The target is an SH3 domain-containing protein from Streptomyces.

Target sequence: MVTFGIVSAMGAAATTAGAAAADRAGVWAVEGHSFTIRAAASTSSAKLTTIGDSRAKVACTHTPCVRNDNGGSYTCWHGGPSDNDWLKVVWGNRSGWVAAACVEGGRI

Starting binder, a nanobody numbered sequentially along the chain: QVQLAESGGGLVQAGGSLRLSCAASGRISNFKRMGWFRQAPGKERDFVAGIKLKDGTTYYADSVKGRFTITRDNYKNTLYLQMDSLKPEDTAVYYCKGQYLDSNGRYWAAVWGQGTLVTVSS

A model of the two together, with the target as the first chain:
Amino acid sequence: MVTFGIVSAMGAAATTAGAAAADRAGVWAVEGHSFTIRAAASTSSAKLTTIGDSRAKVACTHTPCVRNDNGGSYTCWHGGPSDNDWLKVVWGNRSGWVAAACVEGGRI
Amino acid sequence: QVQLAESGGGLVQAGGSLRLSCAASGRISNFKRMGWFRQAPGKERDFVAGIKLKDGTTYYADSVKGRFTITRDNYKNTLYLQMDSLKPEDTAVYYCKGQYLDSNGRYWAAVWGQGTLVTVSS
Repeated sequence: MVTFGIVSAMGAAATTAGAAAADRAGVWAVEGHSFTIRAAASTSSAKLTTIGDSRAKVACTHTPCVRNDNGGSYTCWHGGPSDNDWLKVVWGNRSGWVAAACVEGGRI
Repeated sequence: QVQLAESGGGLVQAGGSLRLSCAASGRISNFKRMGWFRQAPGKERDFVAGIKLKDGTTYYADSVKGRFTITRDNYKNTLYLQMDSLKPEDTAVYYCKGQYLDSNGRYWAAVWGQGTLVTVSS
């Protein structure tokens, strides 16, 4: 026999630890490699920073990440993948761009 | 979530050939790109070959260009790596990777297979 007064008290207890973190897309370094956040979707644009720690997560400005599928061509590292698609990320109080093939991505 | 499984690895003499397969549990036509990476003992995982699935553009590391060929079969949801003129330096665990927008349309995620061992004896 279940006492529903206890069920009501259970429902009143907010579990802030169980509150879902905001779903947010982000990127991080491929282990053993680094990636660069740039001012525009081009390797000719200003380098804002370089991140080599795969534990450092960088949020995208949107979920899913805004993409530029026709940006500047890049090669991630010597002997690494090449492409021309870019993802828009948060950098400080502004945005930046990362070469999409050069990062891991997912929920952060 | 899509899963990838590699097969076709084994022991081969230098100068020989192998074909690796990467079977996906879902449609590979939904992937932005797929590719092969390899990891020799004590080294970082390195790029081998990739394919952009929208237009079929292929890319190769300089060390394998002319010897390796990446292909796909969208019907079978399978990526292949034909490896010809194998050298002892090609000895590694070979991994299949895909990048795709997840089923809820929220994350561009990478997925890796478990790897298949290729050993090239001299």

The structures and the outcomes below are all computed predictions, and none has been measured in a laboratory.

## Trial 1: K32 and R33 in CDR1

The starting binder is the first reference, the design each new trial is compared with. The edit is K32→Y + R33→Y. In the reference, binder K32 forms a salt bridge with target D69 and rests against D85. Binder R33 forms salt bridges with D83 and D85 and lies against A101. Both also sit near target R67, which carries the same positive charge. What do two tyrosines do here?

Result: The pair is computed to be strongly unfavorable, and the reference stays. Neither tyrosine gets a reliable predicted placement. A likely reason is that two positive charges facing acidic residues disappear at once, though the trial cannot say which one matters more.

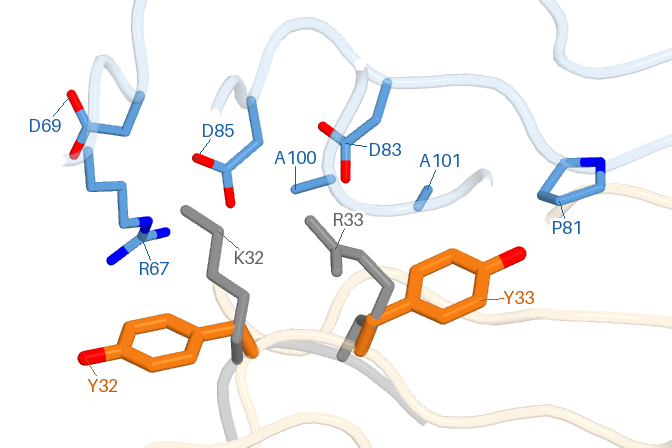
Binder edits K32→Y and R33→Y near target residues R67, D69, D83 and D85, with the old side chains in gray, the new ones in orange and the target's residues in blue. Throughout, dashed lines are the polar contacts of just the one model drawn; the text follows the consensus of the predictions, so the two can differ.

## Trial 2: Q99 in CDR3

The edit is Q99→I. Binder Q99 only grazes target A100 and V103. It is a polar side chain, and isoleucine is greasy and cannot hydrogen-bond through its side chain. How much can such a lightly engaged position matter?

Result: The edit is computed to be strongly unfavorable, so the reference is unchanged. The isoleucine has no dependable modelled position. The light contacts of Q99 do not explain so large a drop; at most, they leave room to suspect that a polar side chain is needed here.

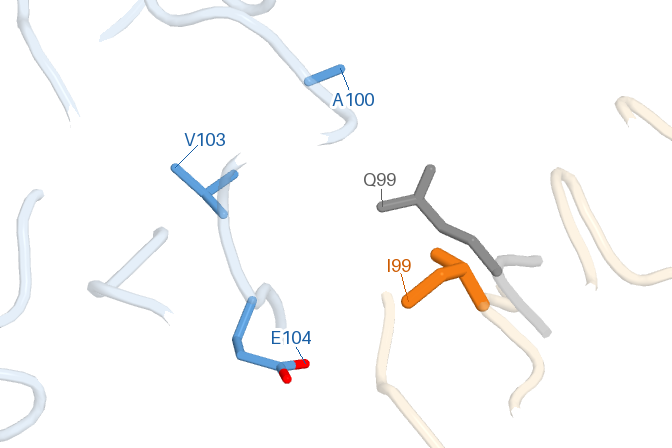
Binder edit Q99→I beside target residues A100, V103 and E104.

## Trial 3: R106 in CDR3

The edit is R106→Y. Binder R106 forms a salt bridge with target D23 and lies against D23 and T63. Tyrosine gives up the charge but brings an aromatic ring. Is that a fair exchange?

Result: The edit is computed to be neutral, and the reference is kept. Y106 makes only slight contact with P64 and C65, and the neighboring binder residue Y107 loses its hydrogen bond to D23. The salt bridge from R106 probably contributes little by itself.

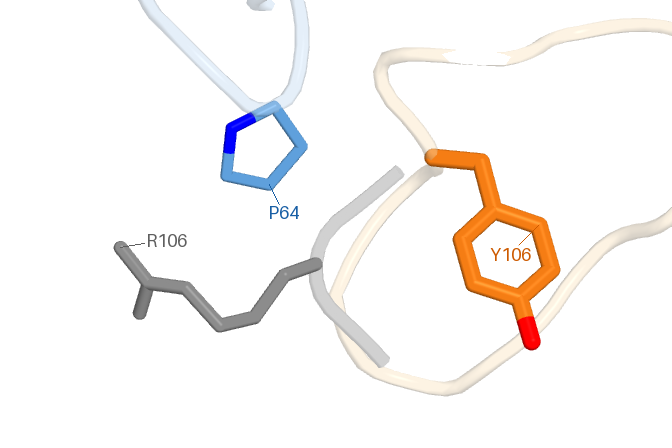
Binder edit R106→Y near target residue P64, with the old binder laid onto the new pose.

## Trial 4: K52 in CDR2, charge reversed

The edit is K52→E. Binder K52 forms a salt bridge with target D83. Glutamate swaps the positive charge for a negative one. What should happen next to an aspartate?

Result: This edit is computed to be strongly unfavorable, and the reference holds. E52 has no trustworthy predicted placement. The likely reason is charge: a negative side chain facing an acidic part of the target should be repelled where lysine was attracted.

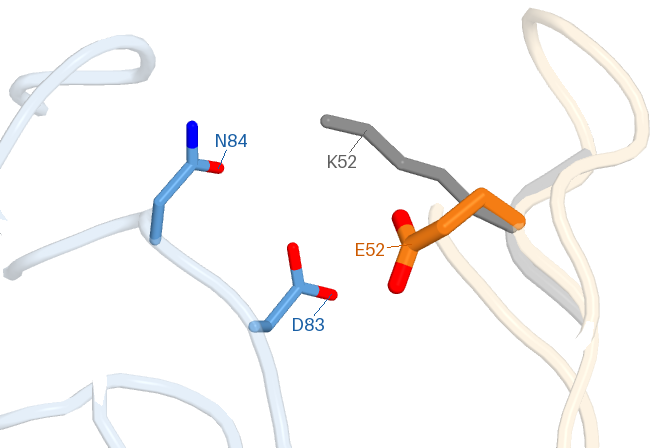
Binder edit K52→E near target residues D83 and N84, with the variant laid onto the earlier design's pose.

## Trial 5: K52 in CDR2, charge removed

The edit is K52→L, at the same lysine and its salt bridge with target D83. Leucine is neutral and greasy, so it neither attracts nor repels the acid by charge. Is losing the charge enough to matter?

Result: The edit is computed to be unfavorable, plainly but less severely than K52→E, and the reference stays in place. L52 brushes S82 and D83, and the binder settles in a somewhat different pose. The loss of a charge partner for the aspartate probably accounts for part of this.

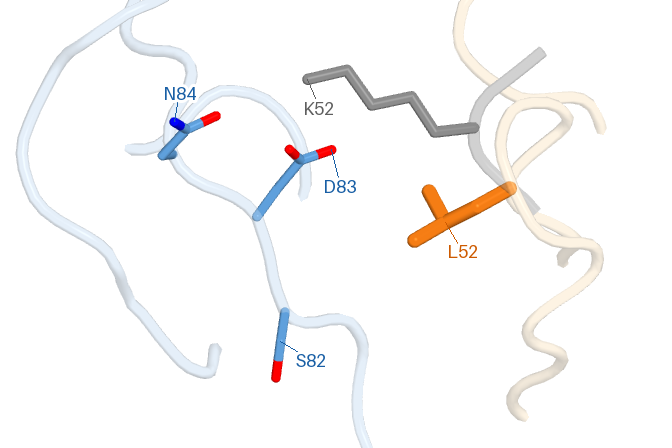
Binder edit K52→L near target residues S82, D83 and N84.

## Trial 6: R33 in CDR1 and Y59 in CDR2

The edit is R33→V + Y59→T. Binder R33 forms salt bridges with target D83 and D85 and lies against A101, with R67 close by. Binder Y59 rests against S82. Both replacements are smaller. Can the interface spare the bulk and the charge?

Result: The combination is computed to be strongly unfavorable, and the reference is not replaced. Neither new residue has a reliable modelled position. Valine brings no charge and threonine no aromatic ring, which may leave this area poorly held, but the two effects cannot be separated.

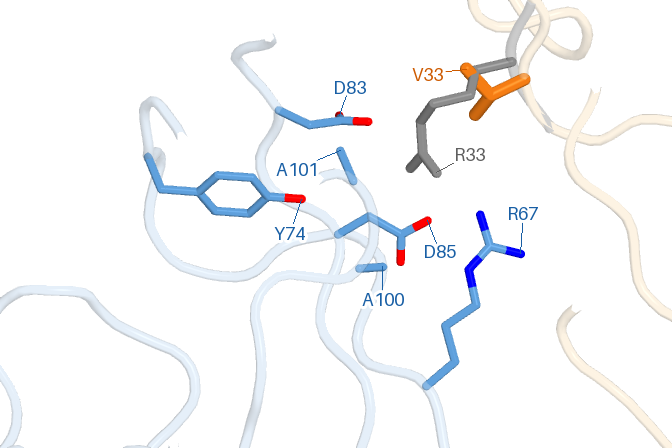
Binder edit R33→V near target residues R67, Y74, D83, D85, A100 and A101.

## Trial 7: W108 in CDR3, made polar

The edit is W108→N. Binder W108 rests against target R67, and its backbone hydrogen-bonds with the backbone of G106. Asparagine is much smaller and polar. Does the loop miss the tryptophan?

Result: The edit is computed to be neutral, and the reference remains. N108 now lies against L87, its backbone pairs with that of G105, and binder Y107 gains a backbone hydrogen bond with G106. Backbone bonding survives the change, which may be why the lost ring costs so little.

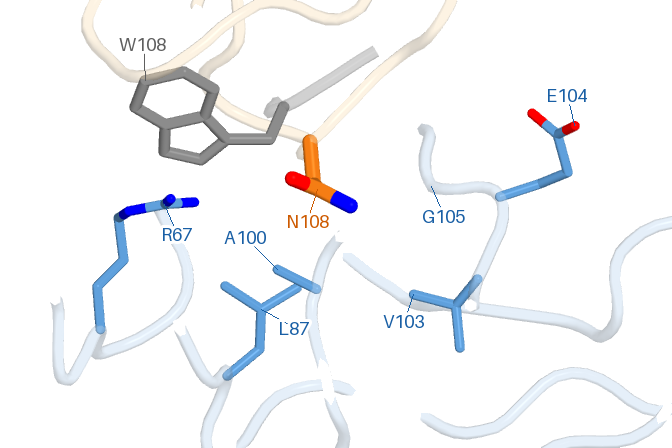
Binder edit W108→N near target residues R67, L87, E104 and G105.

## Trial 8: R106 in CDR3, polar but uncharged

The edit is R106→Q. The reference arginine again forms its salt bridge with target D23 and touches T63. Glutamine stays polar but has no charge. Does it do better than tyrosine did?

Result: It does not; the edit is computed to be neutral as well, and the reference carries on. Q106 lightly touches A25, T63, P64 and C65, while binder Y107 again loses its hydrogen bond to D23. As with tyrosine, the charge at this position seems dispensable by itself.

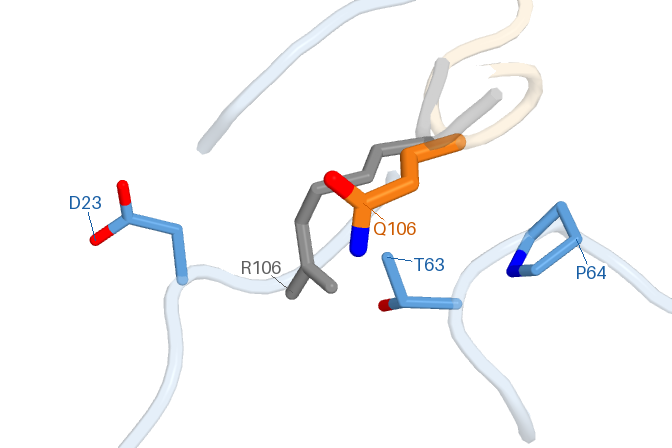
Binder edit R106→Q near target residues D23, T63 and P64.

## Trial 9: G105 and Y107 in CDR3

The edit is G105→N + Y107→I. Binder G105 just reaches target P64. Binder Y107 hydrogen-bonds to D23 and rests against A25, G106 and R107. Isoleucine keeps some greasy surface but loses the ring and the hydroxyl. Is anything lost overall?

Result: The pair is computed to be neutral, and the reference stands. N105 has no steady contact with the target, and I107 keeps only G106. Elsewhere, binder D46 hydrogen-bonds to H33, A61 forms a backbone hydrogen bond with G79, and D62 lies against H78. These gains may offset the losses.

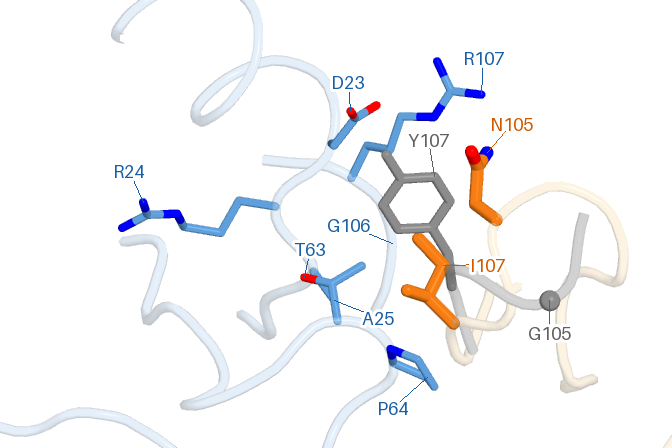
Binder edits G105→N and Y107→I near target residues D23, A25, P64, G106 and R107.

## Trial 10: W108 in CDR3, cut to a stub

The edit is W108→A. Binder W108 still touches target R67 and shares its backbone hydrogen bond with G106. Alanine removes nearly the whole side chain. How much of the work was the side chain doing?

Result: Little, it seems: the edit is computed to be neutral, and the reference is retained. A108 keeps a backbone hydrogen bond, now with G105. Binder L101 moves against R67 and W112 against E104, while R106 and Y107 lose their bonds to D23. The surviving backbone bond may again soften the loss.

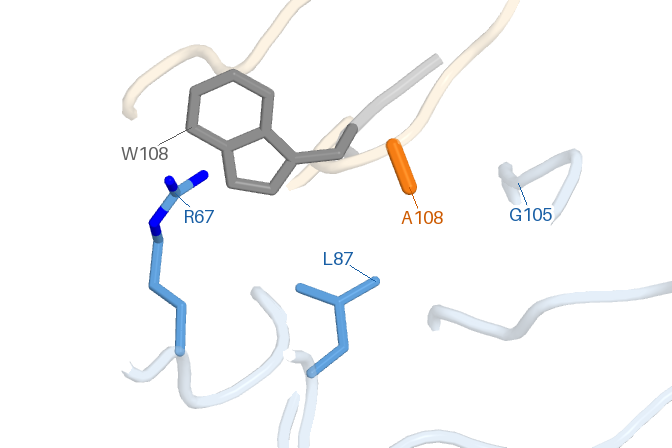
Binder edit W108→A near target residues R67, L87 and G105.

## Trial 11: K32 in CDR1, A109 and A110 in CDR3

The edit is K32→Y + A109→Q + A110→N. Binder K32 has its salt bridge with target D69 and its contact with D85. Binder A109 grazes G105, and A110 grazes E104 and G105. Can polar side chains in CDR3 be added while the lysine is given up?

Result: The combination is computed to be favorable and becomes the new reference. Y32 rests against R67, Q109 lightly touches G105 and G106, and the side chain of N110 hydrogen-bonds to E104 and to the backbone of V103. Binder K54 now forms a salt bridge with D69. The polar group of N110 may help, but no single edit can be credited.

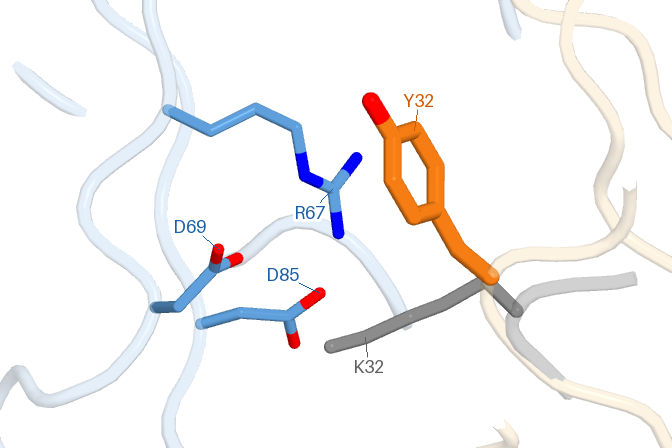
Binder edit K32→Y near target residues R67, D69 and D85.

## Trial 12: Y107 and W108 in CDR3

The edit is Y107→W + W108→F. In this reference, the side chain of binder Y107 hydrogen-bonds to the backbone of target D23, and the ring touches D23, R24, A25, T63, G106 and R107. Binder W108 lies against C65 and keeps its backbone bond with G106. Does reshuffling the aromatics help?

Result: It is computed to be favorable, and the edited design is the reference from here on. W107 contacts D23, A25, G106 and R107. F108 now reaches V27, L87, E104 and G105 and keeps the backbone bond. Better-buried aromatic surface is a plausible reason, with the credit shared between the two edits.

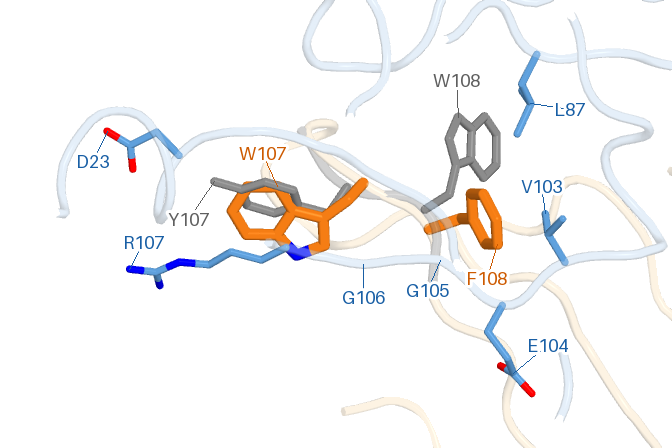
Binder edits Y107→W and W108→F near target residues D23, L87, E104, G105, G106 and R107.

## Trial 13: W107 in CDR3, made polar

The edit is W107→N. Binder W107 rests against target D23, A25, G106 and R107. Asparagine can hydrogen-bond but offers far less surface. Which counts for more?

Result: The edit is computed to be strongly unfavorable, and the reference is kept. N107 touches A25 and G106 and hydrogen-bonds to the backbone of G106, yet the whole pose shifts. Binder F37 loses P81, and F47 loses its backbone bond with G79. The missing aromatic bulk is the likely cause.

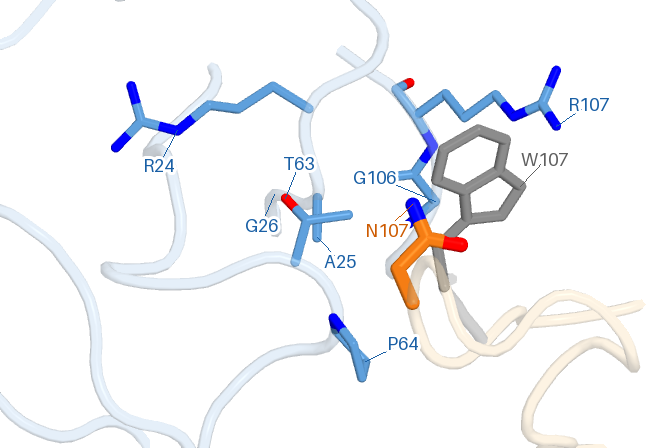
Binder edit W107→N near target residues A25, T63, G106 and R107.

## Trial 14: R33 in CDR1, made aromatic

The edit is R33→W. Binder R33 forms salt bridges with target D83 and D85, touches A101 and sits near the like-charged R67. Tryptophan gives up the charge for a large ring. Is it worth it?

Result: The edit is computed to be favorable, and it is carried forward as the new reference. W33 rests against P81. Binder K52 moves its salt bridge from D83 to D85, and Y59 loses a hydrogen bond to D83. Aromatic contact with proline may repay the lost charge, with K52 still serving the acids.

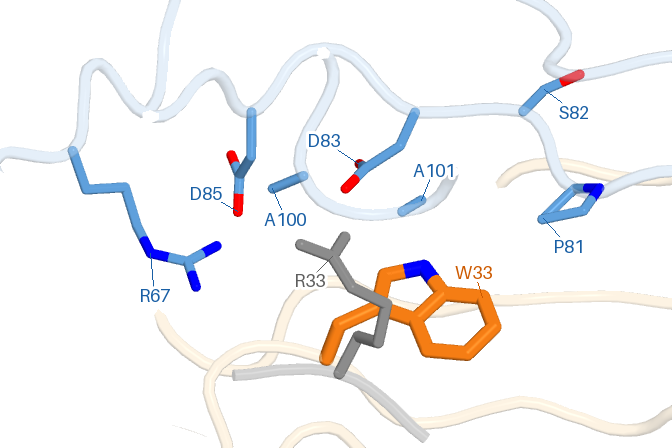
Binder edit R33→W near target residues R67, P81, D83, D85 and A101.

## Trial 15: W107 in CDR3, a smaller ring

The edit is W107→Y. Binder W107 lies against target D23, A25, T63, G106 and R107. Tyrosine is smaller but still aromatic. Does this position need tryptophan in particular?

Result: Apparently not; the edit is computed to be neutral, and the reference does not change. Y107 touches R24, A25, G106 and R107, while binder W33 gains A101 and F108 gains C65. Keeping an aromatic ring is probably what preserves the fit.

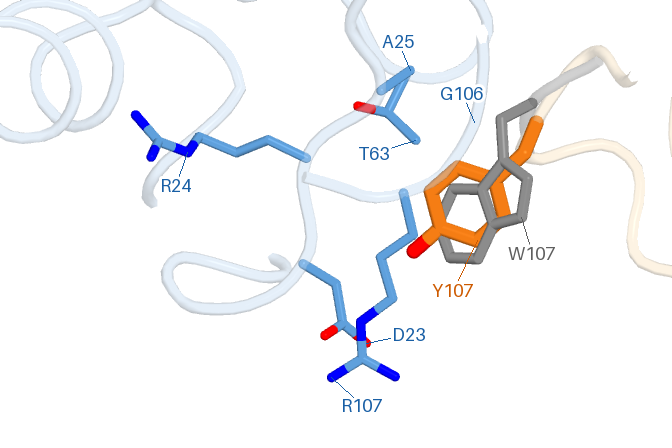
Binder edit W107→Y near target residues D23, A25, T63, G106 and R107.

## Trial 16: K52 and Y59 in CDR2, R106 in CDR3

The edit is K52→M + Y59→F + R106→N. Binder K52 forms a salt bridge with target D85 and hydrogen-bonds to N84 and to the backbone of D69. Binder Y59 rests against S82 and D83. Binder R106 has its salt bridge with D23 and touches T63. Can all three give up polar groups or charge together?

Result: The trio is computed to be strongly unfavorable, so the reference stays. M52 lies against D83, F59 against G80 and P81, and N106 scarcely meets P64. The pose shifts, and binder F37 loses P81. Losing two positive charges near acids is a likely contributor, but the edits cannot be told apart.

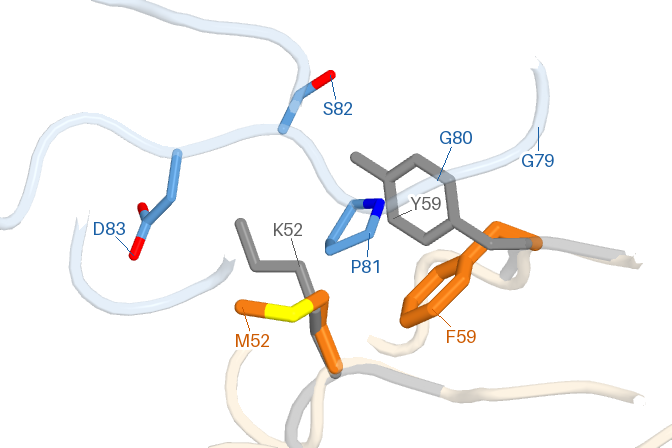
Binder edits K52→M and Y59→F near target residues G80, P81, S82 and D83, with the old binder laid onto the new pose.

## The best design

The design set in trial 14 is the best overall, and it is computed to be far more favorable than the starting binder: QVQLAESGGGLVQAGGSLRLSCAASGRISNFYWMGWFRQAPGKERDFVAGIKLKDGTTYYADSVKGRFTITRDNYKNTLYLQMDSLKPEDTAVYYCKGQYLDSNGRWFQNVWGQGTLVTVSS

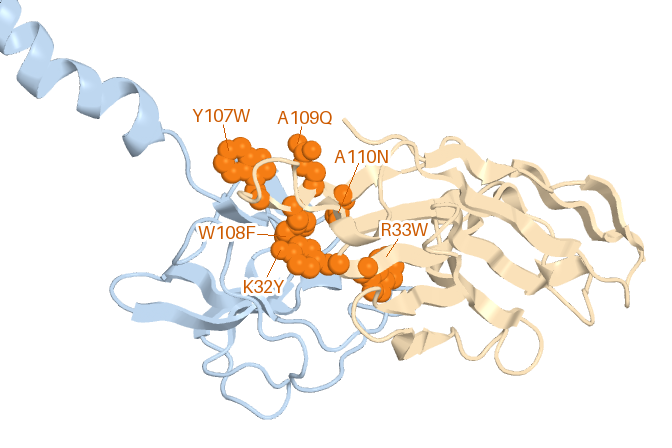
The whole final complex, with the target in pale blue, the binder in pale orange and the side chains that differ from the start as orange spheres.

## What this target wants from a binder

The predictions favor a positive side chain at binder position 52, facing target D69, D83, N84 and D85. Glutamate there is computed to be much worse and leucine worse; methionine appears only in a losing trio.

At position 33, they favor a broad aromatic, tryptophan, against P81. Tyrosine and valine at this position come only in losing pairs, so their own effects are unclear.

At position 107, they favor an aromatic ring against A25, G106 and R107. Tryptophan and tyrosine rank alike in the latest reference, and asparagine is strongly unfavorable. Isoleucine was tolerated earlier, alongside another edit, so the need may depend on the rest of the design.

Position 108 is forgiving, since asparagine and alanine were both neutral in the starting design. Phenylalanine, which reaches L87, E104 and G105, came in with W107 and shares its credit. Asparagine at 110, bonding to E104 and V103, likewise arrived with two other edits, including tyrosine at 32.

Position 99 is best left as glutamine, which in the final model hydrogen-bonds to the backbone of A100. Arginine at 106 pairs with D23, but tyrosine or glutamine did about as well in the starting design.

What to avoid, by these predictions, is negative charge facing the D83 region, a greasy residue at 99, and a small polar residue at 107 once the tryptophan is in place.